# Nanobody variants against a bacterial RNA pseudouridine synthase

Target, a bacterial RNA pseudouridine synthase: MKFRPPNQRHRPLSILHHEDSFVVVDKLPDFLSVPGRDADMDDCVVARIRELFPAARGSLAAHRLDMETSGLMVLGLTPDAHCHLSLQFEQRRVHKSYIALVEGIVEADAGHIELAFRVDVHNRPLQILDPIHGKRGITDWEVVERRPTNTRIRFIPHTGRTHQLRVHAAHPEGLGHPIIGDRLYGKPSSQGRMMLHSTTLTFHHPEDETQLKFEIPVPF

Starting nanobody, numbered sequentially along the chain: QVQLVESGGGLVQPGGSLRLSCAASGFDFSHYGMNWVRQPPGKGLEWVSGILPGDGVETYADSVEGRFTIIRDNDKKMVYLQMTSLKTEDTAVYYCARFKGYVIGRKFKHEGQGTQVTVSS

Structure prediction before any mutation:
């Protein structure tokens, strides 16, 4: 059964910053970054930005968050800015960190995960470990806080593979502690959402190369 | 055009209270977070407090947490800063702003004229 995003038209998209060439937003959880394939999956970050900035041109999205993930995204409002930002992501010049709540108590204080995974073509959209044919993902992590039944983790991905943090969290060769509320790799959350939030985003201004850093609070 | 108009500043004794107001117009208020920033005498701007749109998550600088409360009213397009237990180091021009300001490579830019708060015996 295919999970569909709920109707979120009543909730505004949060704009954290904008200039003529780009915008930074706080994406809602259970909300698409770009339009889905079905006709009723057109409410998304890109669509909302085109409504709010009718002069915007081009593809806008330079990167995506999973539908279930909330937090920081940057979009280009011109084709040149979109191209510049997209190149920054391709060249790994963008730095991101995430906060998650994972199941159980993580004993080590910090760690490094390098695992290769690929889509399971017979069970889309699941990602599975494949050291031979998969693409390597690289994630550093540290414990922020241990609670009685879960652990708050800061994830610092150095690559952007599909479901990377979710699989790195859940897999026994990774962290071994699934993200709470992850419908594919974990257990349901009492709050009804996946506990993964993009909290910091550092990139270079698409026109003058000034380094910019954005940070937002975690909603859980 | 975007307008942010601050009011409610004044002279107050240490330990006193004030409530600042910010009237907003010219933009889709419900899409933007709102922030208070301040400029102490002879110093640069520093962020004080913010409140997100939507679920209204409030954030505070360490120096004011527990003493200041940020409030937003989307129907009236207003933001308030309720200040209590005021200290002389709270003396500053206070501005409301849509954007928190980003330290690396960008200076904060205020959008209104600000309101003076002076805490003195």
């Amino acid at each position: 059964m295919k999970f569909r995003p709920p109707n979120q038209r009543h909730r505004p998209l949060s704009i954290l910053h904008h200039e003529d060439s780009f915008v930074v937003v706080d994406k809602l959880p259970d909300f698409l970054s770009v339009p889905g394939r079905d006709a009723d999956m057109d409410d998304c970050v890109v669509a909302r930005i085109r409504e709010l900035f009718p002069a915007a041109r081009g593809s806008l999205a330079a990167h995506r968050l999973d539908m279930e993930t909330s937090g920081l995204m940057v979009l280009g409002l011109t084709p040149d800015a979109h191209c510049h930002l997209s190149l920054q992501f391709e060249q790994r010049r963008v730095h991101k960190s995430y906060i998650a709540l994972v199941e159980g108590i993580v004993e080590a204080d910090a760690g490094h995960i390098e695992l290769a995974f690929r889509v399971d073509v017979h069970n889309r959209p699941l990602q599975i470990l494949d050291p031979i044919h998969g693409k390597r993902g690289i994630t550093d992590w540290e414990v922020v806080e241990r609670r009685p039944t879960n652990t708050r983790i800061r994830f610092i991905p150095h690559t952007g593979r599909t479901h990377q943090l979710r699989v790195h969290a859940a897999h026994p060769e990774g962290l071994g502690h699934p993200i709470i509320g992850d419908r594919l790799y974990g257990k349901p959350s009492s709050q009804g959402r996946m506990m993964l939030h993009s909290t910091t985003l550092t990139f270079h201004h698409p026109e003058d190369e000034t380094q910019l850093k954005f940070e937002i609070p975690v909603p859980f | 055009q975007v307008q942010l108009v601050e009011s409610g500043g004044g002279l107050v004794q240490p330990g006193g209270s004030l409530r600042l107001s910010c009237a907003a117009s010219g933009f889709d208020f419900s899409h933007y977070g709102m922030n208070w920033v301040r400029q102490p005498p002879g110093k640069g701007l520093e962020w004080v407090s913010g409140i997100l749109p939507g679920d209204g998550v409030e954030t505070y600088a360490d120096s004011v947490e527990g003493r200041f409360t940020i409030i937003r009213d989307n129907d009236k397009k207003m933001v308030y800063l309720q200040m209590t237990s005021l200290k002389t180091e709270d003396t500053a021009v206070y501005y409301c702003a849509r954007f928190k300001g980003y330290v690396i490579g960008r200076k904060f830019k205020h959008e209104g004229q600000g309101t003076q708060v002076t805490v003195s015996s």

None of these nanobodies was made or assayed, so all structures and binding effects are computed predictions.

## Candidate 1: G33Y+L52W

The starting nanobody served as the first template, and two of its residues became large aromatics. Gly33, in CDR1, had grazed target Ile15, while the binder's Leu52, in CDR2, had made only faint contact with target Leu16, Asp26 and Pro217.

The predicted effect was strongly negative, and the template was kept. The candidate could not be placed reliably on the target. There may have been too little room for the rings, though neither mutation was tried alone.

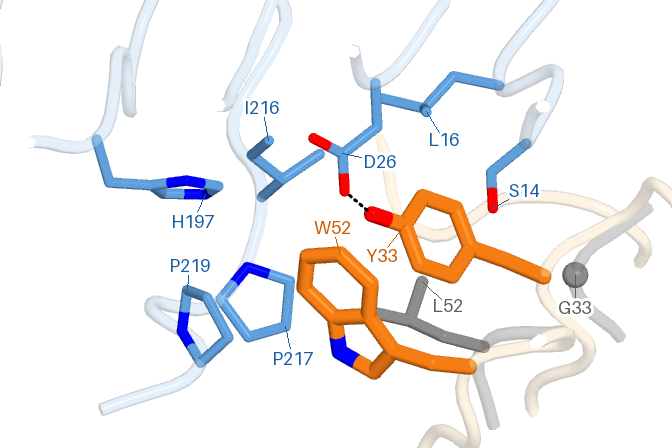
G33Y+L52W near target Ser14, Leu16, Asp26 and Pro217, with old side chains in gray, new ones in orange and target residues in blue. Each close-up shows one of several predicted models, with close polar atoms joined by dashes; the discussion ignores those that don't recur across predictions.

## Candidate 2: H31V+G33A

Both mutations lay in CDR1. His31 had rested against target Pro12, Leu13 and Leu52 and shared a backbone hydrogen bond with target Ile15, the loop residue that Gly33 just reached.

This candidate was predicted to bind better and became the template. Val31 kept the backbone bond and lay against target Ile15 and Leu52, while Ala33 added its own backbone bond to Ile15. Elsewhere, binder Asp55 gained a salt bridge to target Arg11. Valine plausibly suited its aliphatic neighbours, and alanine may have steadied the backbone, but their contributions could not be separated.

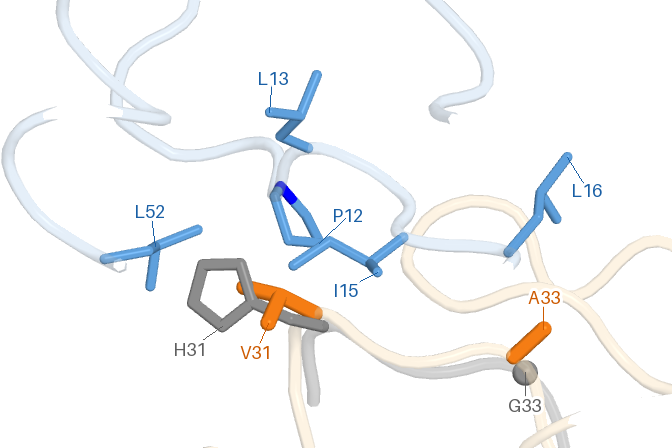
H31V+G33A beside target Pro12, Leu13, Ile15, Leu16 and Leu52.

## Candidate 3: F99M+R106Q

In CDR3, Phe99 had covered the target strand at Leu16, His17 and His18. Arg106 had formed salt bridges with target Glu19 and Asp208, hydrogen-bonded to His205, and leaned on His205 and Leu212.

Predicted affinity was much lower, so the pair was dropped. Met99 reached only His17, and Gln106 held no lasting contact. Neutral glutamine cannot form salt bridges, and methionine lacks the broad face of a ring, so either loss could have contributed.

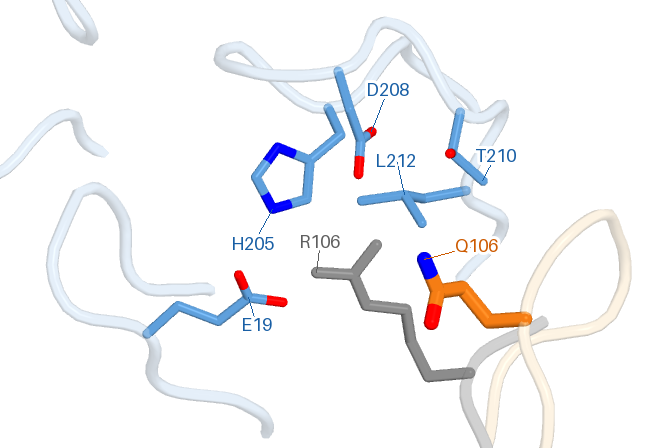
R106Q among target Glu19, His205, Asp208 and Leu212.

## Candidate 4: P53H

Histidine replaced Pro53 of CDR2, which had sat against Ser14 in a target loop.

The candidate was predicted to bind much worse and was set aside. His53 touched target Pro12 instead. In CDR3, Ile104 gained a backbone hydrogen bond to target Gln211, and Arg106 lost contact with target Leu212. Compact, rigid proline may have held CDR2 in a shape that histidine could not maintain.

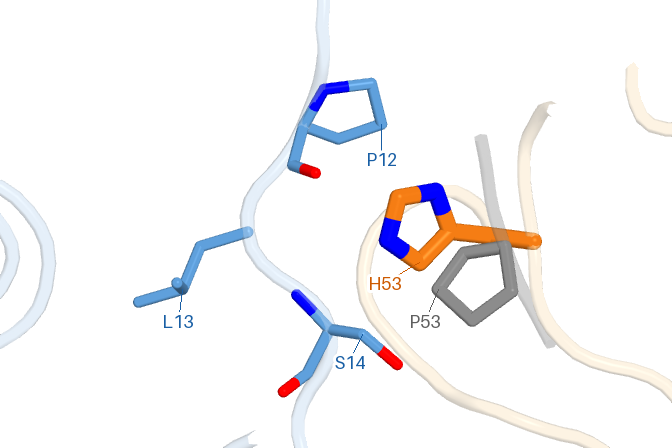
P53H next to target Pro12, Leu13 and Ser14.

## Candidate 5: P53E

The same proline, still in contact with target Ser14 in the template, was changed to glutamate.

The mutation had a large negative predicted effect and was not retained. No dependable binding arrangement emerged. A longer, charged side chain may have fitted poorly, or the loop may have needed proline's restraint.

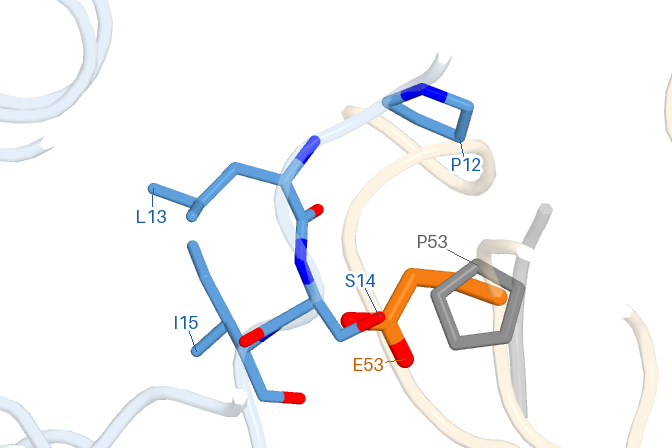
P53E laid onto the template's pose, with target Pro12, Leu13, Ser14 and Ile15.

## Candidate 6: P53G+F99Y

Glycine removed the Pro53 ring that had met target Ser14. Tyrosine added a hydroxyl to Phe99, whose ring had spanned target Leu16, His17 and His18.

Predicted affinity was lower, and the template stayed. Gly53 hydrogen-bonded to Ser14 through its backbone and Tyr99 kept the strand contacts, but binder Tyr32 no longer lay against target His18. The decline was milder than with histidine or glutamate at position 53, suggesting that a small residue was easier to accommodate there. The remaining cost could have come from either mutation.

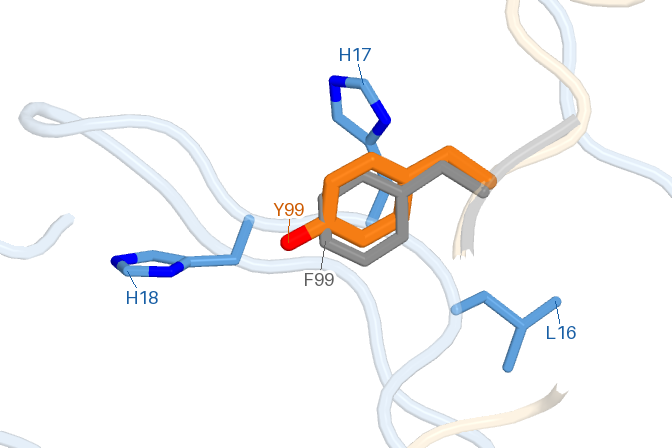
F99Y alongside target Leu16, His17 and His18.

## Candidate 7: V57L

Val57 in CDR2, which had touched Pro217 near the end of the target chain, was lengthened to leucine.

The predicted effect was positive, and V57L was carried into the template. Leu57 stayed on Pro217 and also reached target Pro219. The longer side chain probably covered more of the nonpolar surface offered by these proline rings.

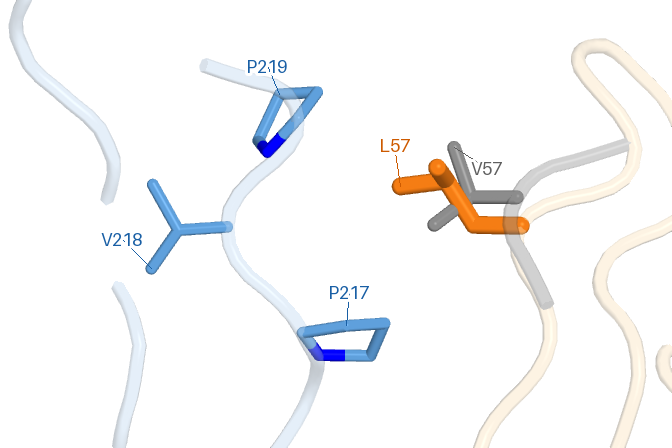
V57L beside target Pro217, Val218 and Pro219.

## Candidate 8: F99Y+I104L

Two CDR3 residues were exchanged for close relatives. In the template, Phe99 had lain across target Leu16, His17 and His18, and Ile104 had touched the target's strand residue Gln211.

This pair was predicted to bind far worse and was discarded. Tyr99 retained only His17 and Leu104 had no persistent partner, although binder Ala33 picked up target Leu16. Tyr99 had kept its full set of contacts in candidate 6, so the altered branching at position 104 may have helped unseat CDR3. The templates differed, however, and neither mutation was isolated.

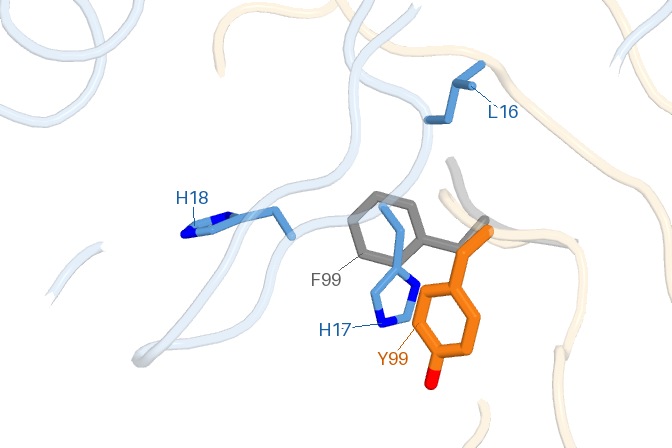
F99Y with the target strand residues Leu16, His17 and His18.

## Candidate 9: V103I

Val103 in CDR3 had rested on the target's strand residue Leu212. Isoleucine extended it by one carbon.

Predicted affinity was essentially unchanged, and the template kept valine. Ile103 touched target Phe214 as well as Leu212. The site apparently had room for the extra carbon, but the added contact brought no clear benefit.

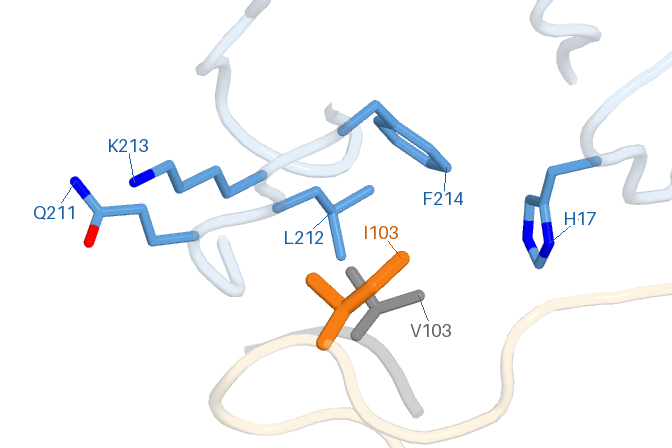
V103I near target His17, Leu212, Lys213 and Phe214.

## Candidate 10: E58T

Threonine replaced Glu58, at the end of CDR2, which had made no consistent contact with the target.

Predicted affinity was higher, making this candidate the template. Thr58 did not engage the target either, and binder Arg106 stopped leaning on target His205, so the contacts did not explain the gain. An indirect effect was possible, through the removal of a negative charge or threonine's preference for an extended backbone.

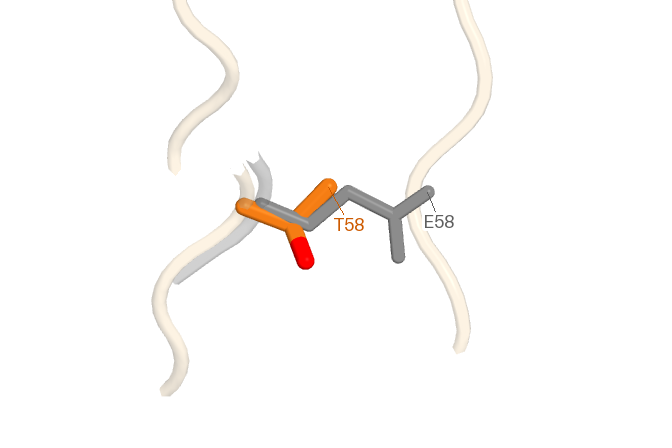
E58T on the binder, with no target residue close enough to be drawn.

## Candidate 11: P53R

Binder Pro53, the neighbour of target Ser14, was changed to arginine.

The predicted effect was strongly negative, and proline stayed. The modelled complex was too uncertain for contacts to be read. Since glutamate and histidine had also fared badly, added bulk or lost rigidity seemed a likelier cause than the sign of the charge.

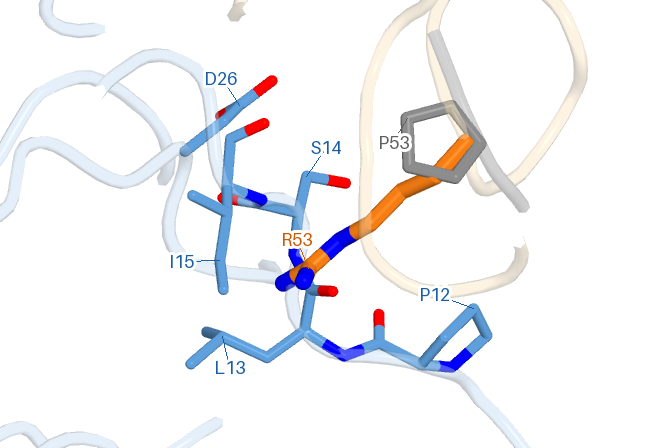
P53R laid onto the template's pose, with target Pro12, Leu13, Ser14, Ile15 and Asp26.

## Candidate 12: Y32V

Tyr32 in CDR1 had nestled against target Ile15 and His18 and hydrogen-bonded to His18. It was replaced by valine.

The candidate was predicted to bind much worse, leaving the template as it was. It found no well-defined position on the target. Valine was probably too short to span Ile15 and His18, and its side chain could offer no hydrogen bond.

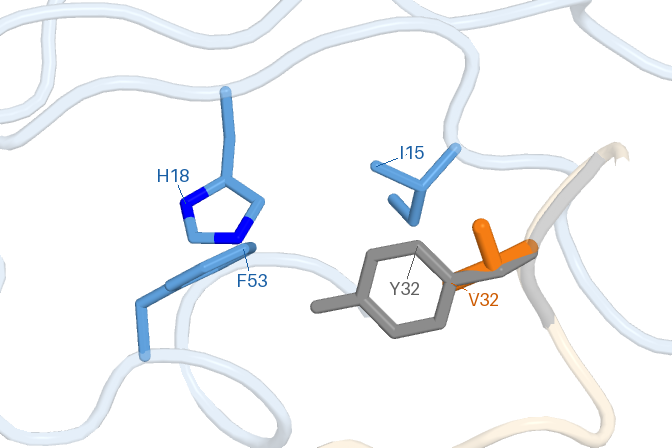
Y32V near target Ile15, His18 and Phe53.

## Candidate 13: D55I

Asp55 in CDR2, which had formed a salt bridge with the target's loop residue Arg11, became isoleucine.

Predicted affinity was far lower, and aspartate was retained. No trustworthy placement was obtained. The likely cause was the loss of the charge pair, which would leave a hydrophobic side chain facing the arginine, although a change in the CDR2 turn could also have mattered.

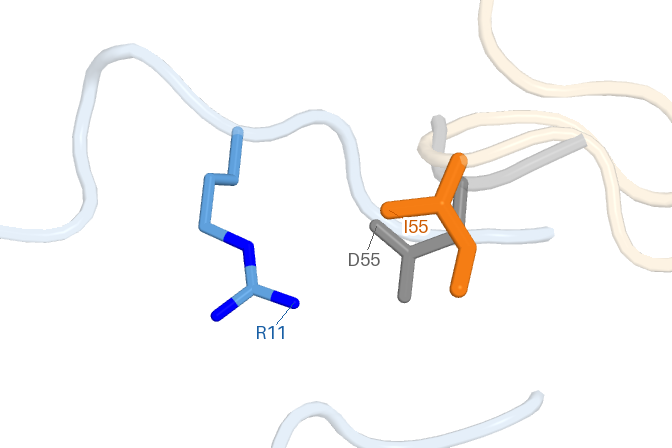
D55I laid onto the template's pose, with target Arg11.

## Candidate 14: Y32W

Tryptophan replaced binder Tyr32, which had contacted target Ile15 and His18 and made a hydrogen bond to the latter.

A large negative effect was predicted, and the mutation was not kept. Trp32 still met both residues but made no hydrogen bond. Binder Val31 lost its packing against target Ile15, while Arg106 regained contact with target His205. Together with Y32V, this suggested that the site depended on tyrosine's particular size and hydroxyl, and that an aromatic ring alone was not enough.

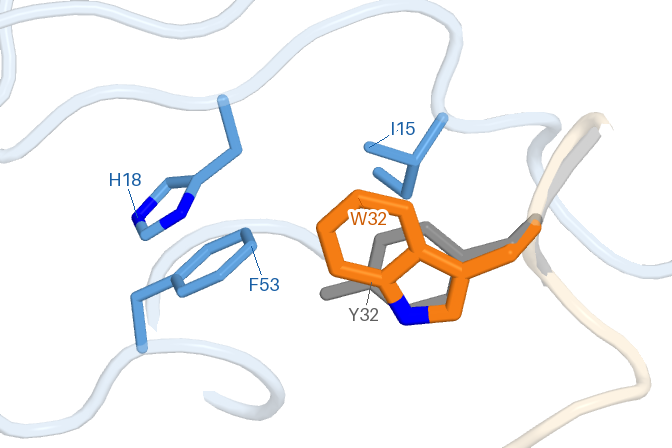
Y32W beside target Ile15, His18 and Phe53.

## The design with H31V+G33A+V57L+E58T

Candidate 10 ranked highest overall and was predicted to bind far better than the starting nanobody. Its interface was modelled with confidence.

Final sequence: QVQLVESGGGLVQPGGSLRLSCAASGFDFSVYAMNWVRQPPGKGLEWVSGILPGDGLTTYADSVEGRFTIIRDNDKKMVYLQMTSLKTEDTAVYYCARFKGYVIGRKFKHEGQGTQVTVSS

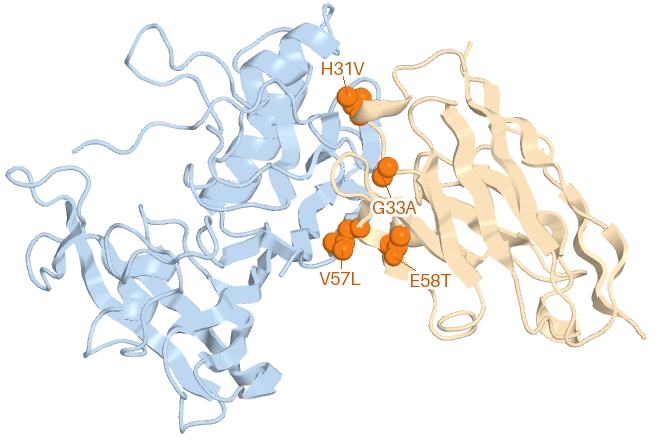
The whole final complex, with the target in pale blue, the binder in pale orange and the side chains that differ from the start as orange spheres.

## What this target wants from a binder

In CDR1, the predictions favored Val31 and Ala33 as a pair, both bonded through the backbone to target Ile15, with tyrosine at position 32 to hydrogen-bond to target His18. In CDR2, they favored proline at 53 against target Ser14, aspartate at 55 opposite Arg11, and leucine at 57 to reach both Pro217 and Pro219. Binder Leu52 and Thr59 also lined Pro217, and threonine was preferred to glutamate at 58 without any steady contact.

In CDR3, the favored arrangement put phenylalanine at 99 across target Leu16 to His18, isoleucine at 104 against His17, Lys213 and Phe214, and a positive arginine at 106 paired with Glu19 and Asp208. These positions were changed only in double mutants, so their individual weights remained uncertain. Position 103 accepted valine or isoleucine.

The predictions disfavored large aromatics placed together at binder positions 33 and 52, bulky or charged residues at 53, valine or tryptophan at 32, and candidates that gave up the salt bridges. Even the conservative pair F99Y+I104L carried a large predicted cost.